# Two Helices on a ThiS Family Protein: Worked Problems in Binder Design

The target is a ThiS family protein from Bacillota; proteins of this family are small sulfur carriers. The binder is a minibinder of 93 residues. The structures and the binding outcomes described here are all computed, and none has been measured.

Target sequence: MAKVTVKLFGVMRLDSKISGAQIEIERISDIFNVLNENIKSEAPQEKLLSFNDAVVFVNGERCKKKSFKPSNGDEIWLMSPSSGG

Starting design: NRNRRYRITVNVRVNGFVFRAVLINPPGEDIAEYFSRQANRIFHRLMRAAARMSSPEEARAFERLAALAAAQIDDRMDEIARREREEERRRRQ

The two are predicted to dock like this:
Amino acid sequence: MAKVTVKLFGVMRLDSKISGAQIEIERISDIFNVLNENIKSEAPQEKLLSFNDAVVFVNGERCKKKSFKPSNGDEIWLMSPSSGG
Amino acid sequence: NRNRRYRITVNVRVNGFVFRAVLINPPGEDIAEYFSRQANRIFHRLMRAAARMSSPEEARAFERLAALAAAQIDDRMDEIARREREEERRRRQ
Repeated sequence: MAKVTVKLFGVMRLDSKISGAQIEIERISDIFNVLNENIKSEAPQEKLLSFNDAVVFVNGERCKKKSFKPSNGDEIWLMSPSSGG
Repeated sequence: NRNRRYRITVNVRVNGFVFRAVLINPPGEDIAEYFSRQANRIFHRLMRAAARMSSPEEARAFERLAALAAAQIDDRMDEIARREREEERRRRQ
């Protein structure tokens, strides 16, 4: 388990009033479980998020593995998917 | 606030790569919608450029450049939103 800071950008940014959230996770895919529980609770009509719909960075480096295990203090950025691409 | 003009200057660097841009919202568009769209367009344009690079180190630098550019735009949008809320609050006192 690692305590990480997560920031959402673009279309994913913002439903949360939180520009940054600290959560405890074991691996990158856990972020989406945490976010989706919040969406189910706060905005049940909204589309759920998946790792495949995001471009993930860990401390400024692209992360392509949803099983990657972050370290305490890591900053994780979720970028919005391409609309065309 | 759709009638206000804002300028967001993007200036990001990773190693020897630099990306600069100036974005100004056109009249009549929602500010958050416009700048979010521009951040997404810039991000994916730079990600496509990274995908064409033969050096993995350069590709990673460009991917980081793309992320920083989009983040800088989003940070400036947050600053704009905060300033507008404070200005509105002061006007109503």

In its modelled complex, the starting design lays two helices across the target. On helix 1, the binder's F43 rests against the target's V55, F57 and M79. Its neighbor H44 touches P81 and S82 and hydrogen-bonds to the backbone of S80 and S82, while M47 lies against R62. On helix 2, the binder's A67, L68 and A71 sit close to the target's W77, with A67 also touching F57 and A71 touching F9. Around these nonpolar contacts are polar ones: the binder's E63 pairs with R62, D78 pairs with R13, and D74 touches F9 and hydrogen-bonds to the backbone of G10. R64 lies over G60.

Each trial changes one binder residue in the working design, which is the best design so far. A mutation is carried forward only if it is predicted to improve on that design.

## Helix 2, from its start to the F9 strand

Problem: Trial 1 makes the mutation D74E on helix 2. The negative charge stays and the side chain grows by one carbon. Does the extra length matter?

Solution: D74E is predicted to bind better than the starting design, so E74 enters the working design. D74 touches the target's F9 and hydrogen-bonds to the backbone of G10. E74 keeps both contacts and adds a salt bridge with R13. The likely reason is that the longer acid brings its charge within reach of the positive R13. The binder's N40 also gains a contact with S80, which may contribute.

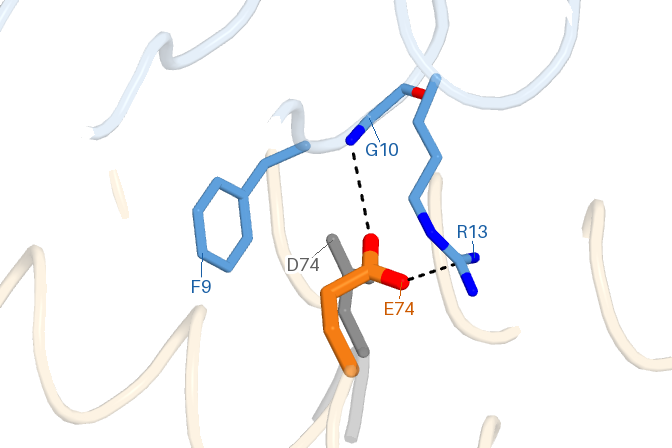
D74E, with the old side chain in gray, the new one in orange and the target's F9, G10 and R13 in blue. These views use one predicted model apiece and draw its polar contacts as dashes; the text counts only contacts that most of the models share.

Problem: Trial 2 makes the mutation A59S, near the start of helix 2. What does a small hydroxyl do here?

Solution: A59S is computed to be neutral, and the working design keeps A59. Neither alanine nor serine has a steady contact with the target. A small change that touches nothing would be expected to alter little.

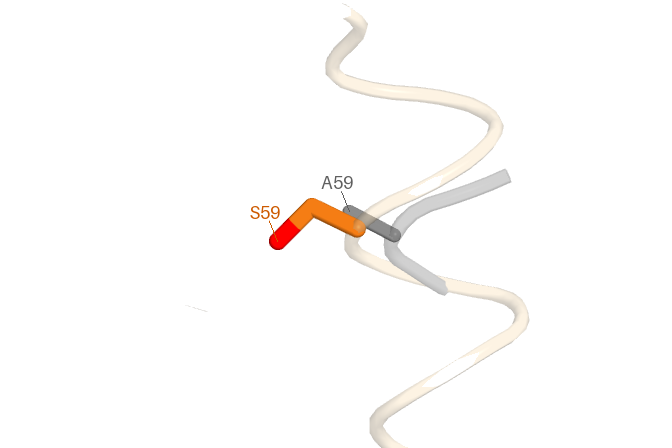
A59S, with no target residue close enough to be drawn.

Problem: Trial 3 makes the mutation A67R, in the middle of helix 2. Can this position take a long, positively charged side chain?

Solution: A67R is predicted to bind much worse, and A67 stays. The alanine lies against the target's F57 and W77, two aromatic residues. With arginine, the model no longer settles on a trustworthy placement, so there are no new contacts to read. A plausible reason is that a charged group is poorly suited to this nonpolar surface.

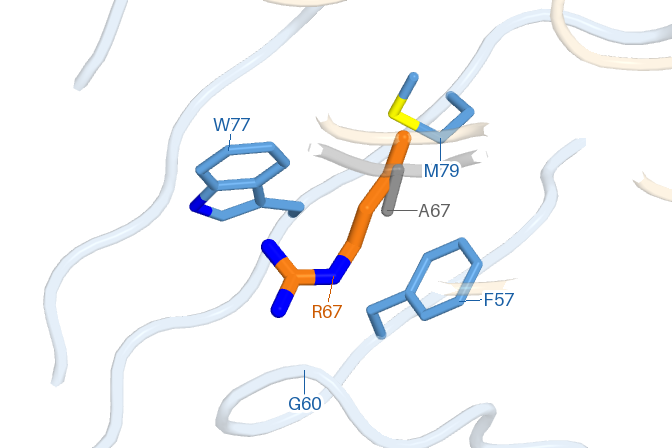
A67R, with the target's F57, G60, W77 and M79 drawn.

## From L14 across to G60

Problem: Trial 4 turns to helix 1 with the mutation S36K. Does a long, positive side chain help where a small polar one stands?

Solution: S36K is computed to be strongly unfavorable, and S36 stays. In the working design the serine touches the target's L14. The lysine version has no reliable modelled placement. Lysine's charge probably suits L14 badly, since leucine offers only a nonpolar surface.

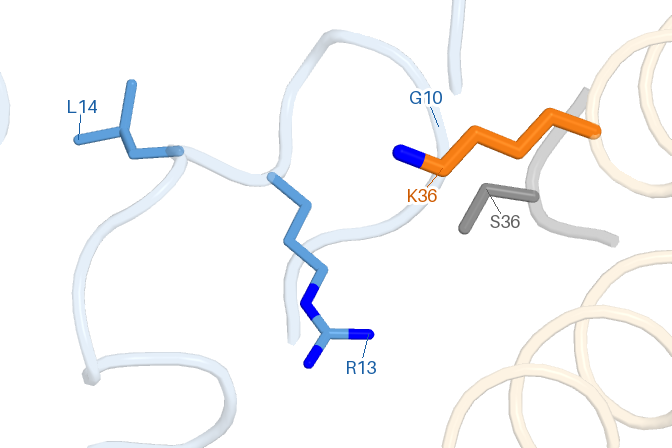
S36K, with the target's G10, R13 and L14 drawn.

Problem: Trial 5 returns to position 67 with the gentler mutation A67S. Is serine close enough to alanine in size to be tolerated?

Solution: No: A67S is also predicted to bind much worse, and the working design is unchanged. The contacts of A67 with F57 and W77 are again replaced by a complex the model cannot place with confidence. Serine is nearly as small as alanine, so bulk alone is an unlikely explanation. What serine and arginine share is polarity, which may be what this aromatic patch disfavors.

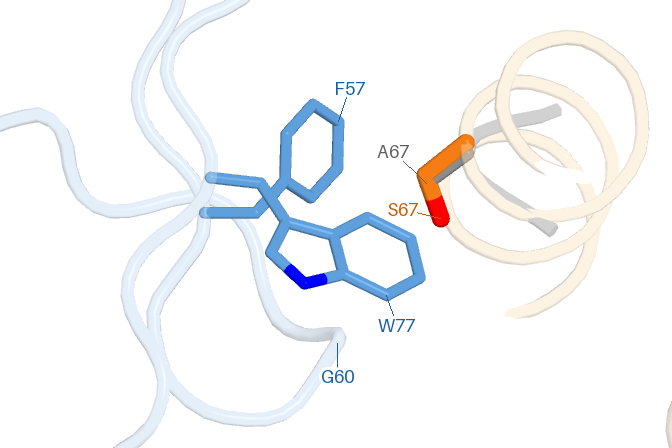
A67S, with the target's F57, G60 and W77 drawn.

Problem: Trial 6 makes the mutation R64Y on helix 2, exchanging a positive charge for an aromatic ring. Is the charge needed?

Solution: In this working design, R64Y is computed to bind about as well as arginine, so R64 stays. R64 lies over the target's G60 and forms a salt bridge with E61. Tyrosine keeps the G60 contact and loses the salt bridge. The salt bridge may therefore add little here, or the ring may make up for it; the contacts do not say which.

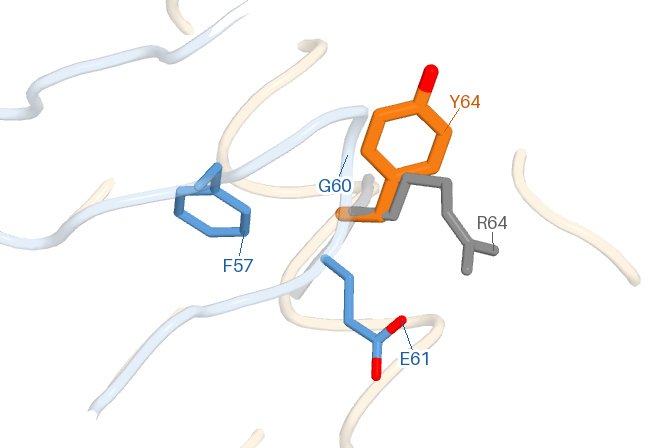
R64Y, with the target's F57, G60 and E61 drawn.

## Helix 1 along the S80 to S83 loop and the strands beside it

Problem: Trial 7 makes the mutation H44V on helix 1. Valine is smaller, nonpolar and unable to hydrogen-bond through its side chain. What happens when it replaces histidine?

Solution: H44V is predicted to bind better, and V44 joins E74 in the working design. The histidine's hydrogen bonds to the backbone of S80 and S82 disappear, while the contacts with P81 and S82 remain and one with S83 is added. Nearby, the binder's N40 changes partners: it gives up a hydrogen bond to the backbone of P81 and gains others to the backbone of V11 and S80. Valine's nonpolar surface probably suits P81, though the new bonds of N40 may matter as much.

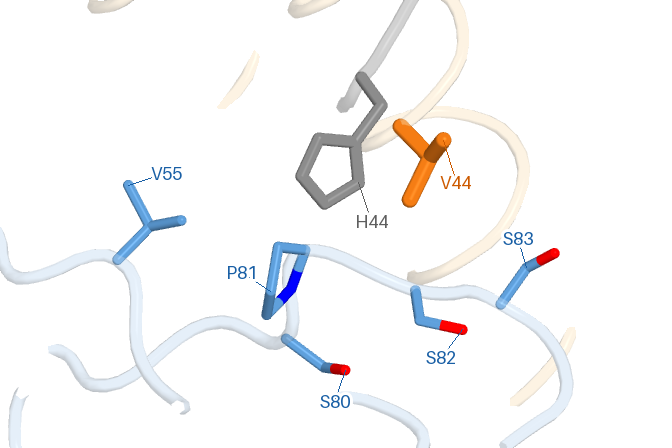
H44V, with the target's V55, S80, P81, S82 and S83 drawn.

Problem: Trial 8 makes the mutation S36L, at the helix 1 position where lysine was tried. What does a large nonpolar side chain do there?

Solution: S36L is computed to be favorable, and L36 is carried forward with E74 and V44. Serine touches the target's G10 and L14; leucine touches R13 and L14. The gain probably comes from the larger nonpolar surface that leucine offers to L14. That reading also fits the poor result for charged lysine.

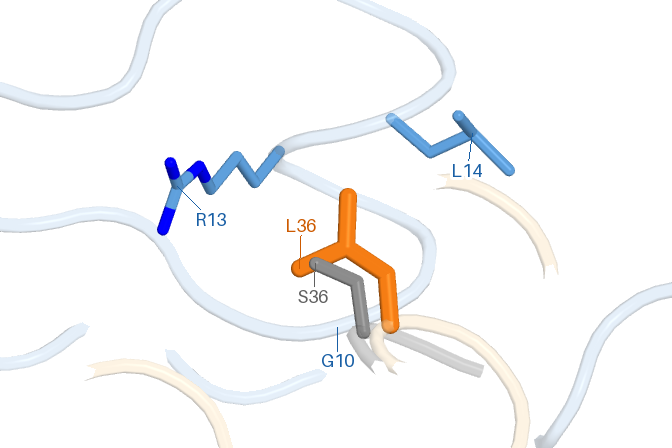
S36L, with the target's G10, R13 and L14 drawn.

Problem: Trial 9 makes the mutation F43I on helix 1. Can a branched nonpolar side chain stand in for an aromatic one?

Solution: F43I is predicted to bind much worse, and F43 stays. The phenylalanine reaches the target's V55, F57, M79 and S80, whereas isoleucine keeps only M79. Elsewhere, N40 loses its hydrogen bond to the backbone of S80 and L68 loses W77. New contacts from M47 to V55 and from A70 to F9 do not appear to compensate. Isoleucine is smaller and lacks the flat ring, so it likely covers too little of this surface.

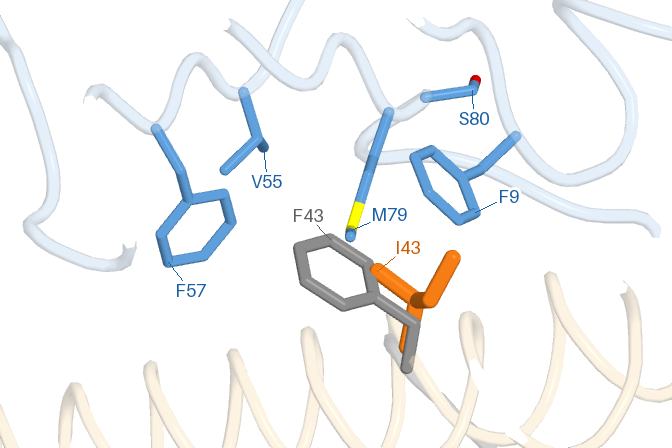
F43I, with the target's F9, V55, F57, M79 and S80 drawn.

## Around G10 and R13, then back along helix 1

Problem: Trial 10 makes the mutation E74W on helix 2. Would a large aromatic side chain do more than an acid beside F9?

Solution: E74W is computed to be strongly unfavorable, so E74 stays. The glutamate touches F9, hydrogen-bonds to the backbone of G10 and pairs with R13. Tryptophan lies against F9 and G10 but has neither polar contact. On helix 1, E33 and R37 lose L14, and L36 loses R13, while F43 gains P81. Losing the negative charge opposite R13 is a likely part of the cost.

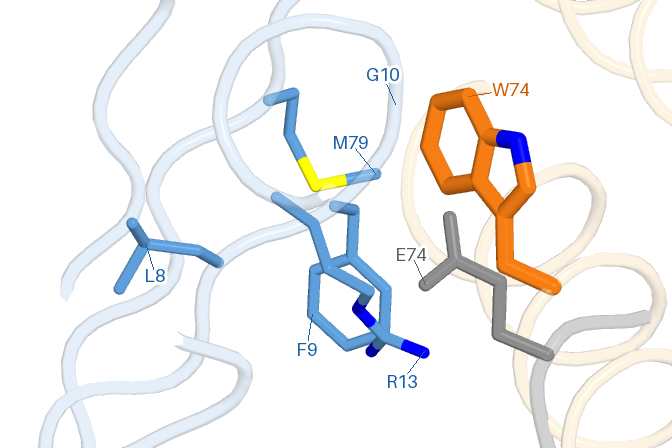
E74W, with the target's L8, F9, G10, R13 and M79 drawn.

Problem: Trial 11 makes the mutation N40D on helix 1. The two side chains are almost the same size, but aspartate is negatively charged. Does that difference count?

Solution: It counts heavily: N40D is predicted to bind much worse, and N40 stays. Asparagine touches the target's G10 and V11 and hydrogen-bonds to the backbone of V11, S80 and S82. Aspartate still touches G10 and V11 but keeps a single hydrogen bond, to S80. With size almost unchanged, the swap of a neutral amide for a charged acid is the probable cause.

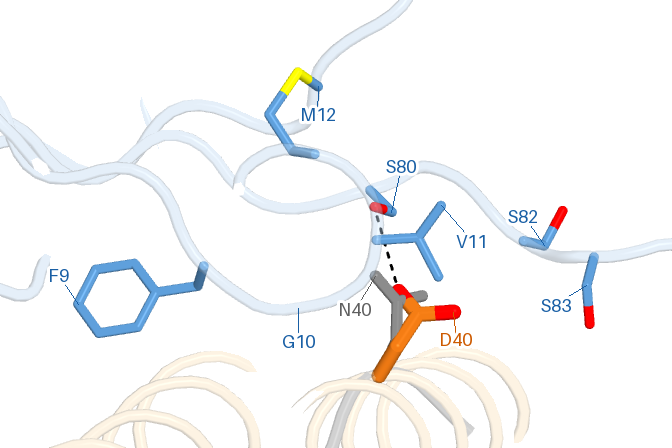
N40D, with the target's F9, G10, V11, M12, S80, S82 and S83 drawn.

Problem: Trial 12 makes the mutation F43Y. The ring is kept and a hydroxyl is added. Is the ring enough?

Solution: F43Y is computed to be far less favorable than the working design, which keeps F43. Tyrosine still meets F57 and M79 but loses V55 and S80. N40 also loses its contact with G10 and its hydrogen bond to the backbone of V11, and E33 loses L14. The added polar group may sit badly against a mostly nonpolar surface.

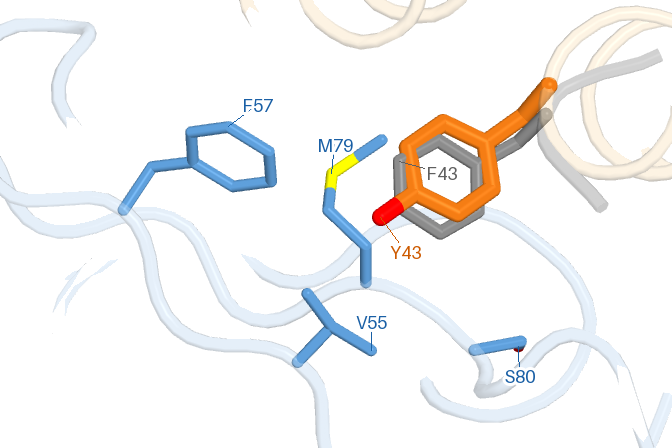
F43Y, with the target's V55, F57, M79 and S80 drawn.

Problem: Trial 13 makes the mutation L36F on helix 1. Does an aromatic ring improve on leucine?

Solution: L36F is predicted to bind about equally well, and L36 stays. Both side chains touch the target's R13 and L14. Either one offers a large nonpolar surface, which may be why the two are hard to tell apart.

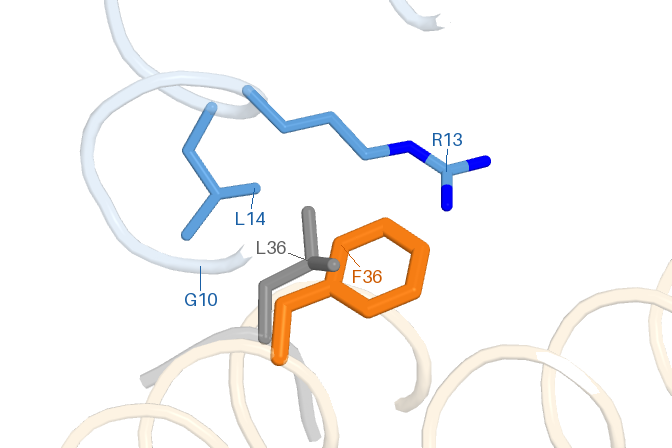
L36F, with the target's G10, R13 and L14 drawn.

Problem: Trial 14 makes the mutation R41K on helix 1, one positive side chain for another. Does the exact shape matter?

Solution: No real change is computed for R41K, and R41 stays. Arginine only grazes the target's S83, and lysine does the same. With so light a contact, little would be expected to depend on the swap.

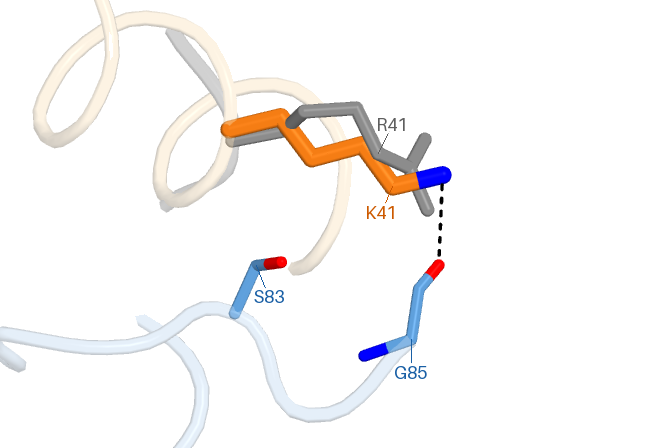
R41K, with the target's S83 and G85 drawn.

## Position 74 again, and the helix edges at S83 and G60

Problem: Trial 15 makes the mutation E74Y. Tyrosine is aromatic like tryptophan but carries a hydroxyl. Does this suit the position?

Solution: E74Y is predicted to bind much worse, and E74 remains. Tyrosine touches F9, G10 and M79, yet the hydrogen bond to G10 and the salt bridge with R13 are gone. The neighboring D75 now pairs with R13, and N40 and F43 gain P81. On helix 1, E33 and R37 lose L14, and L36 loses R13. As with tryptophan, the missing acid at position 74 is a likely part of the cost, and D75 does not seem to replace it.

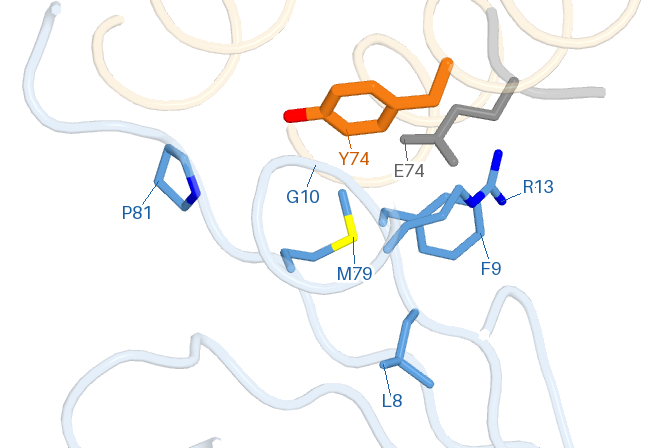
E74Y, with the target's L8, F9, G10, R13, M79 and P81 drawn.

Problem: Trial 16 makes the mutation R41A, cutting the side chain back to a single carbon. Is anything lost?

Solution: R41A is computed to bind about as well as the working design, and R41 stays. The slight touch on S83 vanishes, while the binder's R64 gains a hydrogen bond to the backbone of G60. Removing such a weak contact probably costs little.

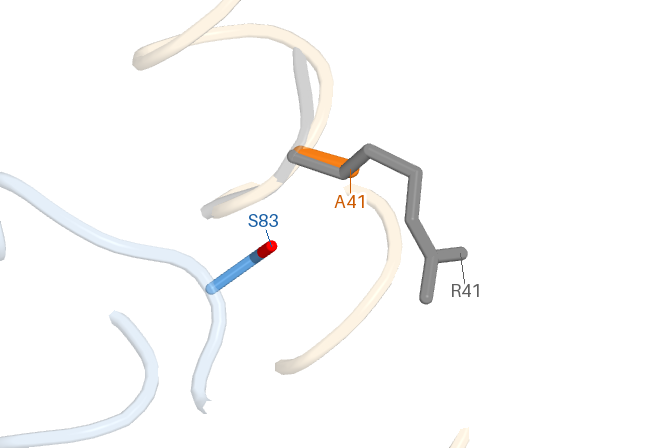
R41A, with the target's S83 drawn.

Problem: Trial 17 repeats R64Y, now in a working design that also carries V44 and L36. Does the new setting change the answer?

Solution: It does. R64Y is now predicted to bind much worse, and R64 stays. At the site itself the change looks the same as before: G60 is kept and the salt bridge with E61 is lost. This time, however, E33 and R37 lose L14 and L36 loses R13, while N40 and F43 gain P81 and M47 gains R62. The lost salt bridge cannot explain both results by itself, and the contacts do not show why the setting matters.

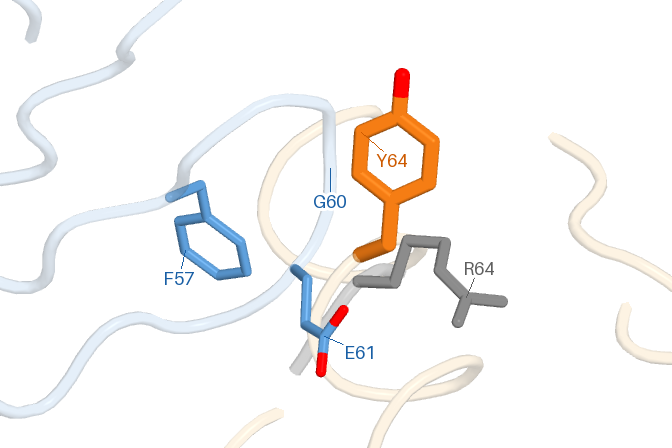
R64Y in the later working design, with the target's F57, G60 and E61 drawn.

Problem: Trial 18 makes the mutation R64L. Can a nonpolar side chain without a ring serve here?

Solution: R64L is computed to be strongly unfavorable, leaving R64 in place. The model finds no dependable placement for this version, so its contacts cannot be compared. Leucine cannot pair with the negative E61, which may contribute.

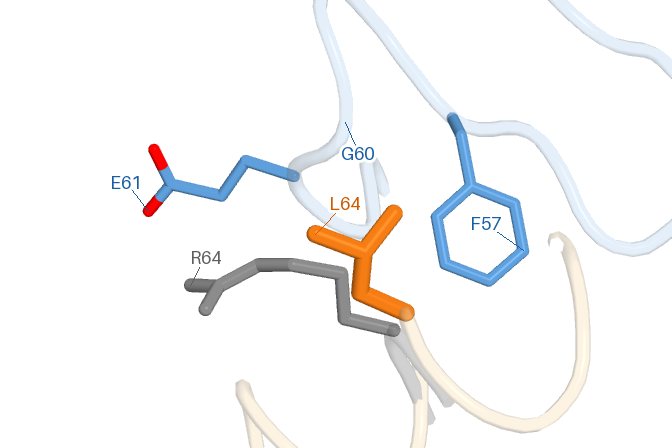
R64L, with the target's F57, G60 and E61 drawn.

Problem: Trial 19 makes the mutation R41E, reversing the charge at position 41. Does the sign of the charge matter?

Solution: R41E is predicted to bind about the same, and R41 stays. Glutamate, like arginine, just grazes S83. The target seems nearly indifferent to the side chain here.

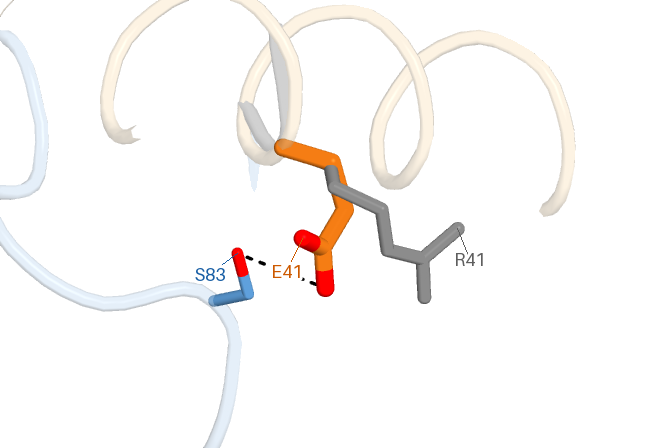
R41E, with the target's S83 drawn.

## The final design and what this target wants

The best design is the working design carrying D74E, H44V and S36L. It is predicted to bind much better than the starting design.

Final design: NRNRRYRITVNVRVNGFVFRAVLINPPGEDIAEYFLRQANRIFVRLMRAAARMSSPEEARAFERLAALAAAQIEDRMDEIARREREEERRRRQ

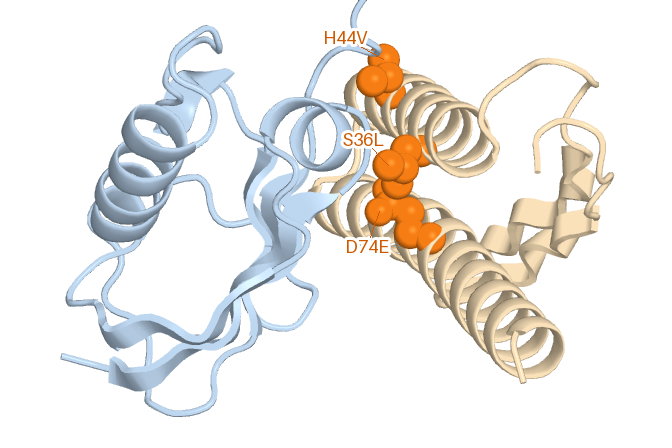
The whole final complex, with the target in pale blue, the binder in pale orange and the side chains that differ from the start as orange spheres.

The predictions favor a nonpolar center with well-placed polar contacts around it. At position 43, they favor phenylalanine against V55, F57 and M79; both the smaller isoleucine and the more polar tyrosine fare much worse. At position 67, they favor small, nonpolar alanine against F57 and W77, and they penalize serine as well as arginine.

Position 36 calls for a large nonpolar side chain near L14. Leucine and phenylalanine look equivalent, and lysine is to be avoided. At position 44, valine is preferred to histidine beside P81, although the shift in N40's hydrogen bonds leaves the cause uncertain.

Among the polar positions, 74 wants an acid, with glutamate ahead of aspartate because, it seems, it also reaches R13. Large aromatic residues there cost much. Position 40 wants the neutral amide of asparagine, which hydrogen-bonds to the backbone of V11, S80 and S82; aspartate is a poor substitute.

Arginine is the safest choice at position 64, but the reason is unsettled, since tyrosine is neutral in one setting and much worse in another. Positions 41 and 59 have little or no contact with the target, and the mutations tried there change little, so they are better left to serve other needs of the protein.